# Fitting a minibinder to bacterial 3-ketoacyl-ACP reductase

The surface this binder covers is made of helices and neighboring strands, where lysines and arginines lie alongside a nonpolar patch of leucine, methionine and alanine. It belongs to bacterial 3-ketoacyl-ACP reductase, an enzyme of fatty acid synthesis.

The target sequence is: MSMQTAQKLAFVTGASGGIGHAIALRLLAEGYAVACGYYAHKASVTELAKAHPTALAVRVDIHSRASICRALKMARAHYGIPVTIVVNNAGIADERPFAAITDAEWDRVLETNLRGAFIVTQEVLHEMQKMGWGRIINIVSIGGQWGGMRQVHYAAAKAGLISFTHSMAKLYSASGITSNAVAPGLVATDMIKKEVRSKHGKAKIASIPIGRLTTPEEVAGTVAFLASDDAASITGQTININGGLLFS

The starting design is a helical minibinder of 91 residues: MSEREEFLKKILKRLSAYFDDYNKNVFESLYKNVNSKEELELLLDYLSEQTDDIVEESKESGKFSEEEIRKDMKQIMEEIKTFFEAELKKQ

Backbone model:
């Protein structure tokens, strides 16, 4: 059955990760259909899709335009409506001393964290323009705002994605398409939870103005707000959700 | 029951060796939307991707050999391709 009214279709990349998974769940809870993009770790995405009638698990290699196109066409064919909400969340966050970053490592990080979002956005844009409505939501990082000592390539990619967000807003806001970035700081992940248990980790967390890590669910709530009709006047913005670590 | 529905039921029975209810539902959704060569290619691409997943899972479980899985799925995909190519020519 085709979706004729009200329901919108979101495409979330990196849906197997903690933040991406929480975003997919929250958008489903808001009543959206969600194509949940994964590459290597299908189990969590498949379990999510089995639990939610309007979820679809879609394999996507964010490095490949052909793979992205196939994923988007698959979602369109399954739901009968085009993708008009895109959450560009897929990414990798390799730590490396600056002096040791190789050209291949640099290229891989930029390709995953920046180029992939460009491809996805470019592929959905025509349908958003036809619909006169769209939401481009780019998951960036506090690192893209203030730099990264051991993640120079990641920070550069996320800074580039902030600038990309501005350009999409300038070019396409008149078409009813908003383009916004969400900039988390320290988010409660398994690695960060281990670090918090140490004396140094506890001191680091205490230095966050809210006194705790941001949760993936809090990031997802911001994404859901930006996807909603209530956010129609918010475009070209970077929404910080970092517990007060950075004011911008 | 239409020719498409009879063929679908035959294919779903064969896919049951490899697919759970979720994957069968996705396949059925794509199958029912085939009205062009492009949509047929999407259906076949879905099956090809699931074949790779099933092969990877079988390495851990040992339930089916890689050779058996690929042979069966290739045959299923060729039958689907033949069926729809003939049907689309009638349009």
């Amino acid at each position: 059955m085709s979706m004729q009214t009200a329901q919108k279709l979101a495409f979330v990349t990196g849906a197997s990760g903690g933040i991406g998974h929480a975003i997919a769940l929250r958008l489903l809870a808001e009543g959206y259909a969600v194509a949940c993009g994964y590459y290597a770790h299908k189990a969590s995405v498949t379990e999510l899709a089995k639990a939610h009638p309007t979820a679809l698990a879609v394999r996507v290699d964010i490095h490949s335009r052909a793979s992205i196109c196939r994923a988007l066409k698959m979602a369109r064919a399954h739901y009968g409506i085009p993708v008009t909400i895109v959450v560009n969340n897929a990414g990798i966050a390799d730590e490396r001393p600056f002096a040791a970053i190789t050209d291949a490592e640099w290229d891989r990080v930029l390709e995953t964290n920046l180029r992939g979002a460009f491809i996805v956005t470019q592929e959905v844009l025509h349908e958003m323009q036809k619909m006169g409505w769209g939401r481009i939501i780019n998951i960036v990082s506090i690192g893209g705002q203030w730099g990264g000592m051991r993640q120079v390539h990641y920070a550069a990619a996320k800074a580039g994605l902030i600038s990309f967000t501005h350009s999409m807003a300038k070019l396409y806001s008149a078409s009813g398409i908003t383009s916004n970035a969400v900039a988390p700081g320290l988010v409660a992940t398994d690695m960060i939870k281990k670090e918090v248990r140490s004396k140094h980790g506890k001191a680091k967390i205490a230095s966050i103005p809210i006194g705790r890590l941001t949760t993936p669910e809090e990031v997802a709530g911001t994404v859901a707000f930006l996807a909603s009709d209530d956010a129609a006047s918010i475009t070209g913005q970077t929404i910080n959700i970092n517990g007060g670590l950075l004011f911008s | 029951m239409s020719e498409r529905e009879e063929f679908l039921k035959k294919i779903l029975k064969r896919l049951s060796a490899y697919f759970d209810d979720y994957n069968k539902n996705v396949f059925e959704s794509l199958y029912k939307n085939v009205n062009s060569k492009e949509e047929l290619e999407l259906l076949l691409d879905y099956l090809s991707e699931q074949t790779d997943d099933i092969v990877e899972e079988s390495k851990e479980s040992g339930k089916f050999s890689e050779e058996e899985i690929r042979k069966d799925m290739k045959q299923i995909m060729e039958e689907i391709k033949t069926f729809f190519e003939a049907e689309l020519k009638k349009q």

The binder's second helix lays Val26 on the target's Leu56 and Leu30 on its Met74. The binder's Asp20, Glu38 and Asp53 form salt bridges with positive target residues.

All structures and outcomes here are computed rather than measured, reflecting how favorable each variant's interface is predicted to be. Every step mutates the baseline, meaning the best design so far, and is compared with it.

## The second helix and the nonpolar patch

The binder's Asn33 makes a hydrogen bond to the backbone of the target's Ala77. Does N33A hurt or help binding?

It is predicted to help greatly, and the variant becomes the baseline. Ala33 gives up the hydrogen bond and rests against Ala77. A small nonpolar contact probably suits this spot better than a polar group that must shed water to make its bond.

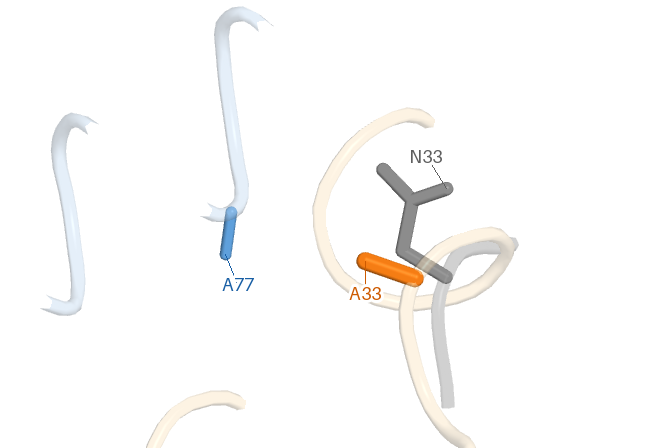
N33A beside the target's Ala77, with the old side chain in gray, the new one in orange and the target in blue. Dashes in these pictures mark polar contacts in a single prediction; some don't hold up in repeat predictions, and the text doesn't count them.

Earlier in the same helix, Val26 sits against the target's Leu56. Is V26I an upgrade over the baseline?

No, it is a predicted downgrade, so valine stays. Isoleucine still meets Leu56 but gains no new partner, which suggests that its extra carbon is awkward in a space valine already fills.

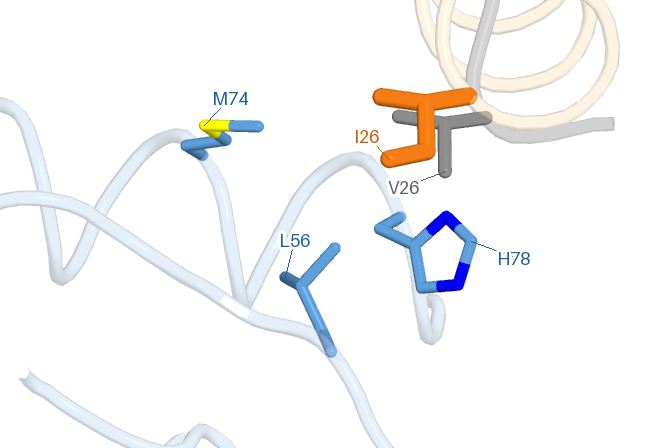
V26I with the target's Leu56, Met74 and His78.

## Around the target's Arg70 and Lys73

Asp45, on the binder's third helix, only grazes the target's Arg70. Does D45N damage the interface?

No, predicted binding holds about level, and the baseline is unchanged. Asparagine makes the same marginal contact, so the negative charge here seems to contribute little.

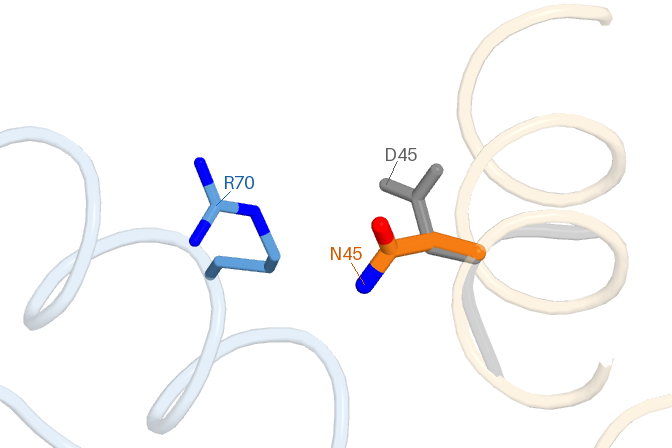
D45N near the target's Arg70.

The next step pairs D45H, at that same position near Arg70, with I80V in the binder's fourth helix, where Ile80 has no lasting contact with the target. Would the pair compromise the binder's hold?

That is unlikely, as the hold is predicted to tighten, and both mutations are carried forward. His45 lies against the target's Arg70, while Val80 remains without a steady partner. A histidine ring offers arginine a broad face to rest on, which could explain the gain, but neither mutation is tested alone.

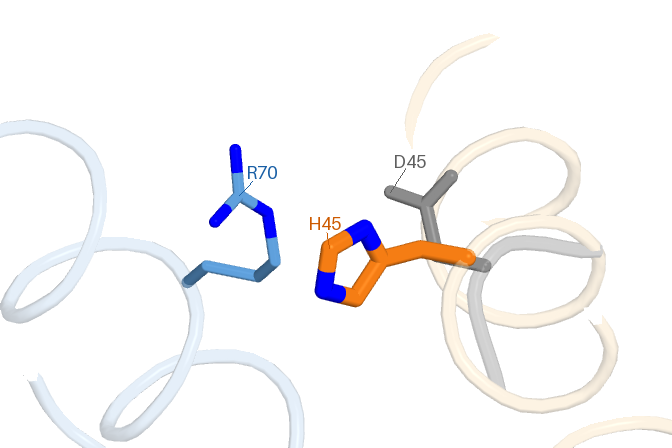
D45H with the target's Arg70.

The binder's Glu41, also on the third helix, makes no consistent contact with the target. Should E41D be considered a downgrade?

No, the prediction is essentially a lateral move, and Glu41 is retained. Aspartate keeps the charge and likewise finds no partner, so the interface probably changes very little.

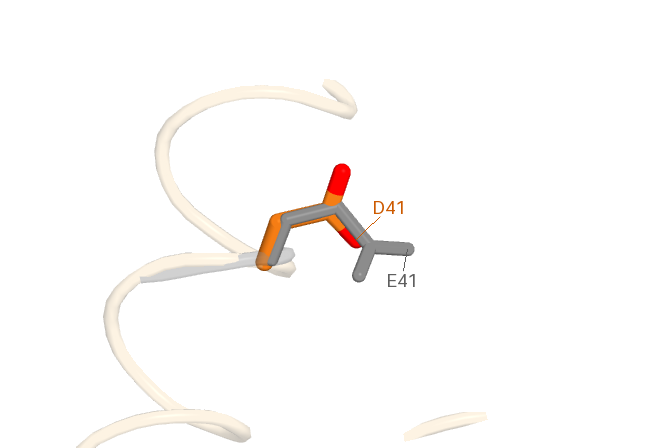
E41D, with no target residue close enough to be drawn.

The binder's Glu38 lies along the target's Lys73 and forms a salt bridge with it. Does E38Y help or hurt?

It hurts predicted binding badly and is dropped. Tyrosine still lies against Lys73 and makes a hydrogen bond to it, but carries no charge. The likely lesson is that a neutral hydrogen bond cannot replace this charge pair.

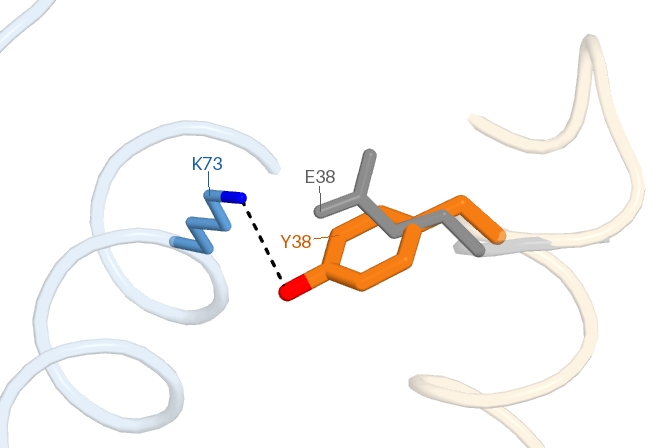
E38Y with the target's Lys73.

One turn along, the binder's Leu42 touches the target's Arg70, Lys73 and Met74. Is L42V an upgrade?

Yes, it is a predicted upgrade, and it joins the baseline. Valine keeps Lys73 and Met74 while letting go of Arg70. The shorter side chain may allow the helices to settle together more comfortably, although the contacts alone do not explain the gain.

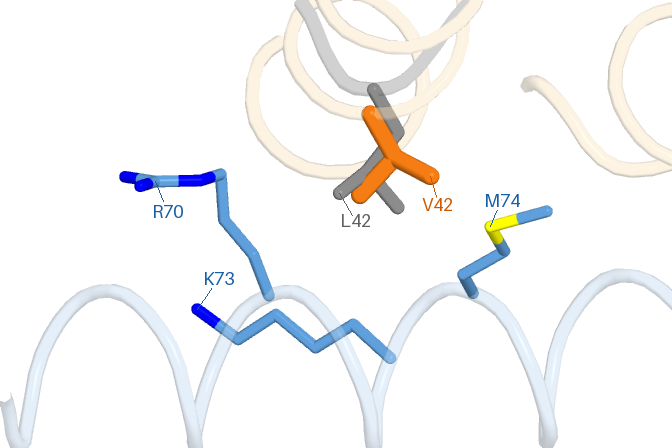
L42V with the target's Arg70, Lys73 and Met74.

## The first helix and the rim of the patch

Arg4, in the binder's first helix, has no stable contact with the target. Does R4S harm the interface?

No, binding is expected to stay about the same, and the baseline keeps Arg4. Serine does not engage the target either, which probably accounts for the indifference.

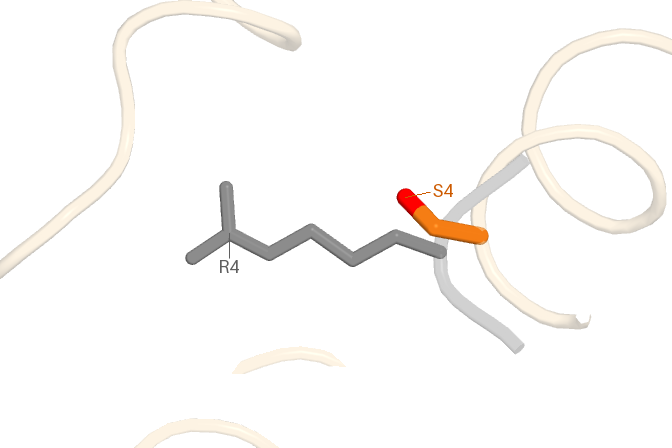
R4S, with no target residue near enough to show.

The binder's Ala33 rests on the target's Ala77. Would A33Y loosen the binder's grip?

Yes, the modelled grip weakens, so alanine stays. Tyrosine reaches the target's Arg76 as well as Ala77, but touching more need not mean fitting better. Since alanine outperforms both asparagine and tyrosine, this position seems to favor a small side chain that permits a close approach.

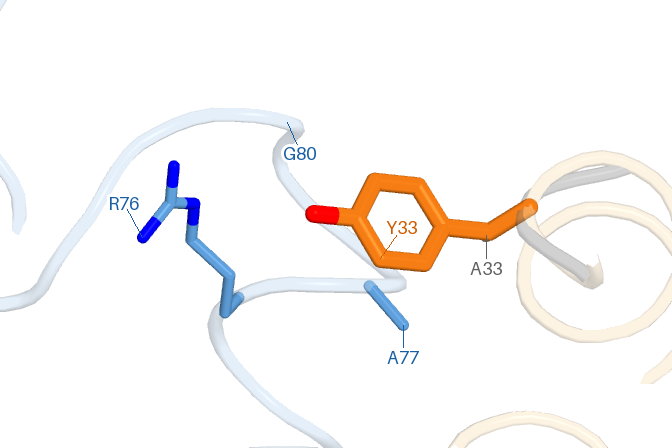
A33Y with the target's Arg76, Ala77 and Gly80.

The binder's Ser29 leans on the target's His78 and makes a hydrogen bond to it, while the binder's Val42 meets the target's Lys73 and Met74. Should S29G together with V42M count as a downgrade?

Yes, it is predicted to be a large one, and neither mutation is kept. The variant cannot be placed reliably on the target, so its contacts are unknown. Glycine removes the serine hydroxyl and tends to destabilize helices, while methionine lengthens a side chain where shortening helped. Either or both could be responsible.

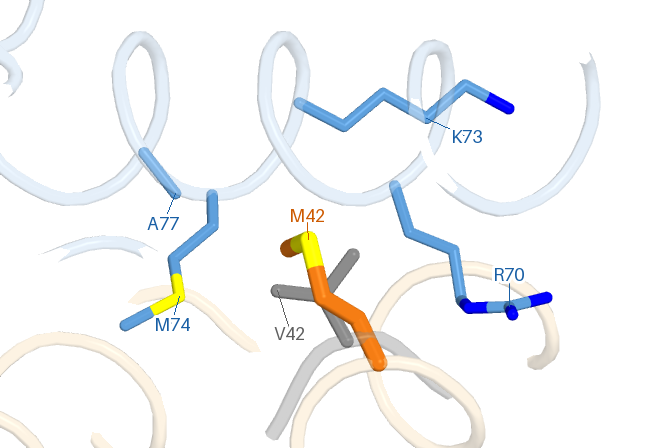
V42M with the target's Arg70, Lys73, Met74 and Ala77.

## Facing the target's Lys42 and Leu56

Asn23, early in the binder's second helix, has no regular partner on the target. Does N23H hurt or help binding?

It helps in the prediction and enters the baseline. His23 makes a hydrogen bond to the target's Lys42. The binder's Gln50 now bonds to that lysine too, and the binder's Tyr22 gains contact with the target's Thr46. The histidine may therefore help this whole region seat itself, besides adding a bond of its own.

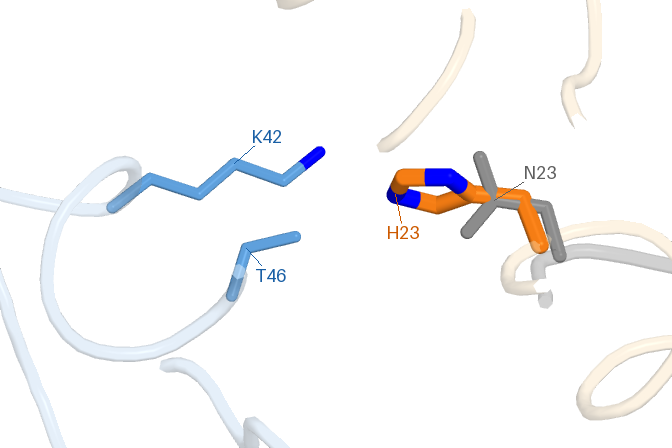
N23H with the target's Lys42 and Thr46.

The binder's Val26 still sits on the target's Leu56. Is V26L an improvement on the baseline?

No, computed binding declines, and valine is retained. Leucine touches the target's Met74 and His78 in addition to Leu56, but the binder's Ser29 loses its packing against His78. Both leucine and isoleucine fare worse than valine, suggesting that extra bulk here disturbs the surrounding fit.

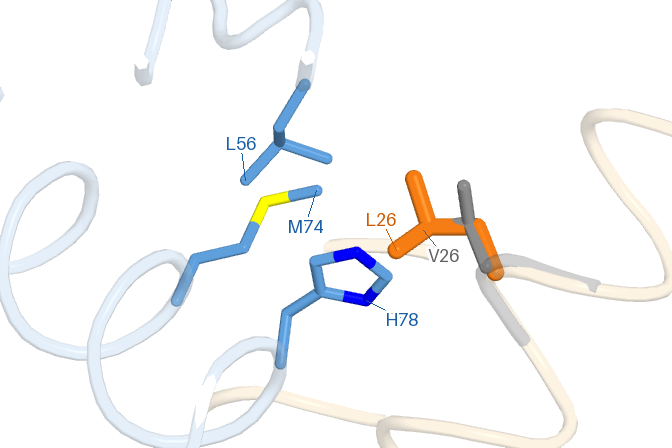
V26L with the target's Leu56, Met74 and His78.

## Beside the target's Arg59

Glu49, on the binder's third helix, just brushes the target's Arg59, which sits on a strand. Does E49A damage the interface?

Yes, binding is predicted to suffer, and the mutation is set aside. Alanine has no steady contact with the target. Opposite charges attract without close packing, so the glutamate may contribute more than its faint contact implies.

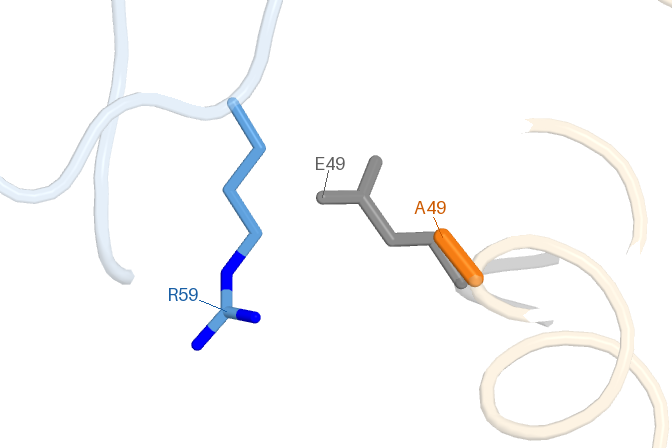
E49A near the target's Arg59.

Asp20, in a binder loop, forms a salt bridge with the target's Lys50, while the binder's Glu49 sits at the fringe of the target's Arg59. Would D20T combined with E49K compromise the hold?

Yes, the predicted hold is far weaker, and the baseline stands. No dependable bound arrangement emerges from which to read contacts. Threonine cannot make the salt bridge, and lysine would bring a positive charge toward Arg59. Both are plausible costs, but this step cannot separate them.

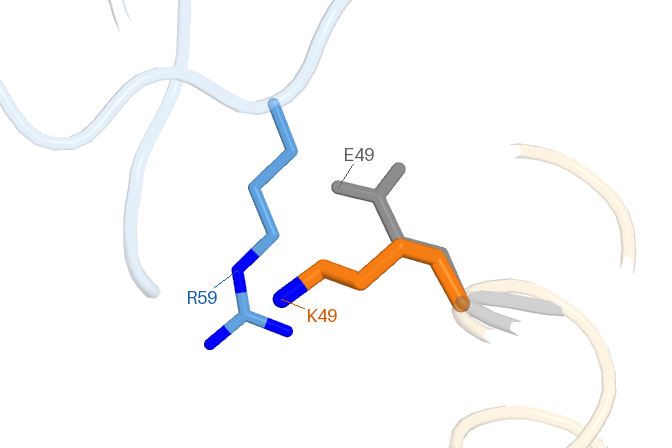
E49K near the target's Arg59, with the variant laid onto the earlier design's pose.

Another mutation of the binder's Glu49, with its glancing contact to Arg59, is E49Y. Should this variant be considered a downgrade?

Yes, predicted binding falls steeply, so glutamate stays. Tyrosine does press against Arg59, but it loses the negative charge and adds a bulky ring that may be hard to accommodate. Every variant that gives up this glutamate fares worse, consistent with a need for an acidic side chain.

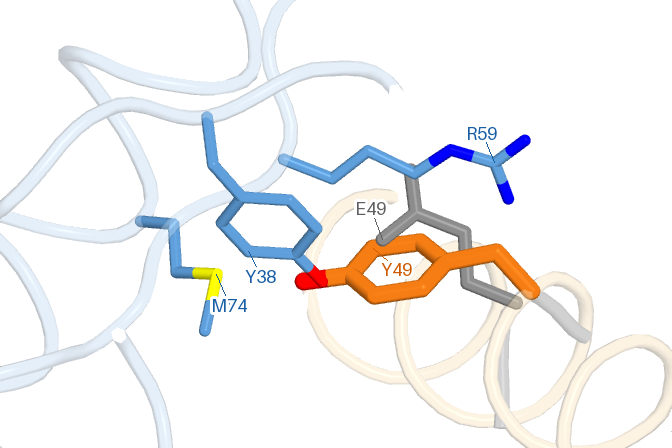
E49Y with the target's Tyr38, Arg59 and Met74.

## The whole interface

The best design carries N23H, N33A, L42V, D45H and I80V. It is predicted to bind far better than the starting design, and its interface is modelled with confidence.

Its sequence is: MSEREEFLKKILKRLSAYFDDYHKNVFESLYKAVNSKEELEVLLHYLSEQTDDIVEESKESGKFSEEEIRKDMKQIMEEVKTFFEAELKKQ

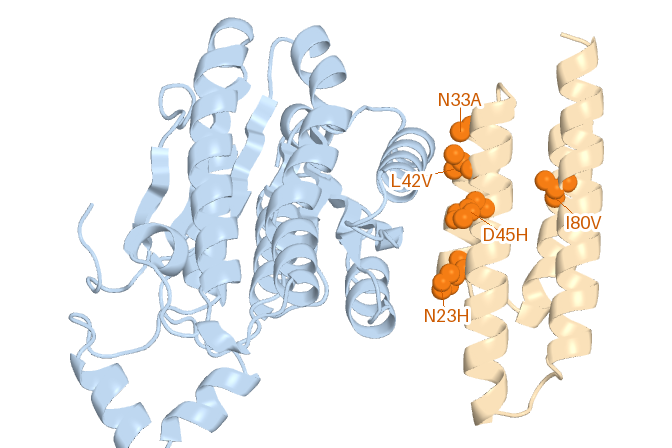
The final complex, with the target in pale blue, the binder in pale orange and the side chains that differ from the start as orange spheres.

The predictions favor compact side chains over the target's nonpolar patch: the binder's Val26 on Leu56, Ala33 on Ala77, and Val42 against Lys73 and Met74. In the modelled interface, the binder's Leu30 and Tyr46 also cover Met74, and its Ser29 bonds to the target's His78. The binder's Tyr22 lies on the target's Thr46, Ala49 and Lys50 and bonds to the backbone of Ala57. These four supporting residues are never mutated alone.

Around that patch, the predictions favor acidic partners for the target's positive residues, most clearly the binder's Glu38 for Lys73 and Glu49 near Arg59. The best design also keeps salt bridges from its Asp20 and Asp53 to the target's Lys50 and Lys42, respectively. Histidine suits binder position 23, facing Lys42, and may suit position 45, facing Arg70, though that gain comes together with I80V. The substitutions tried at binder positions 4 and 41 make little difference.

The predictions argue against enlarging the side chains at binder positions 26 and 33, and against trading the acids at 38 and 49 for neutral residues, even when the replacement touches more of the target.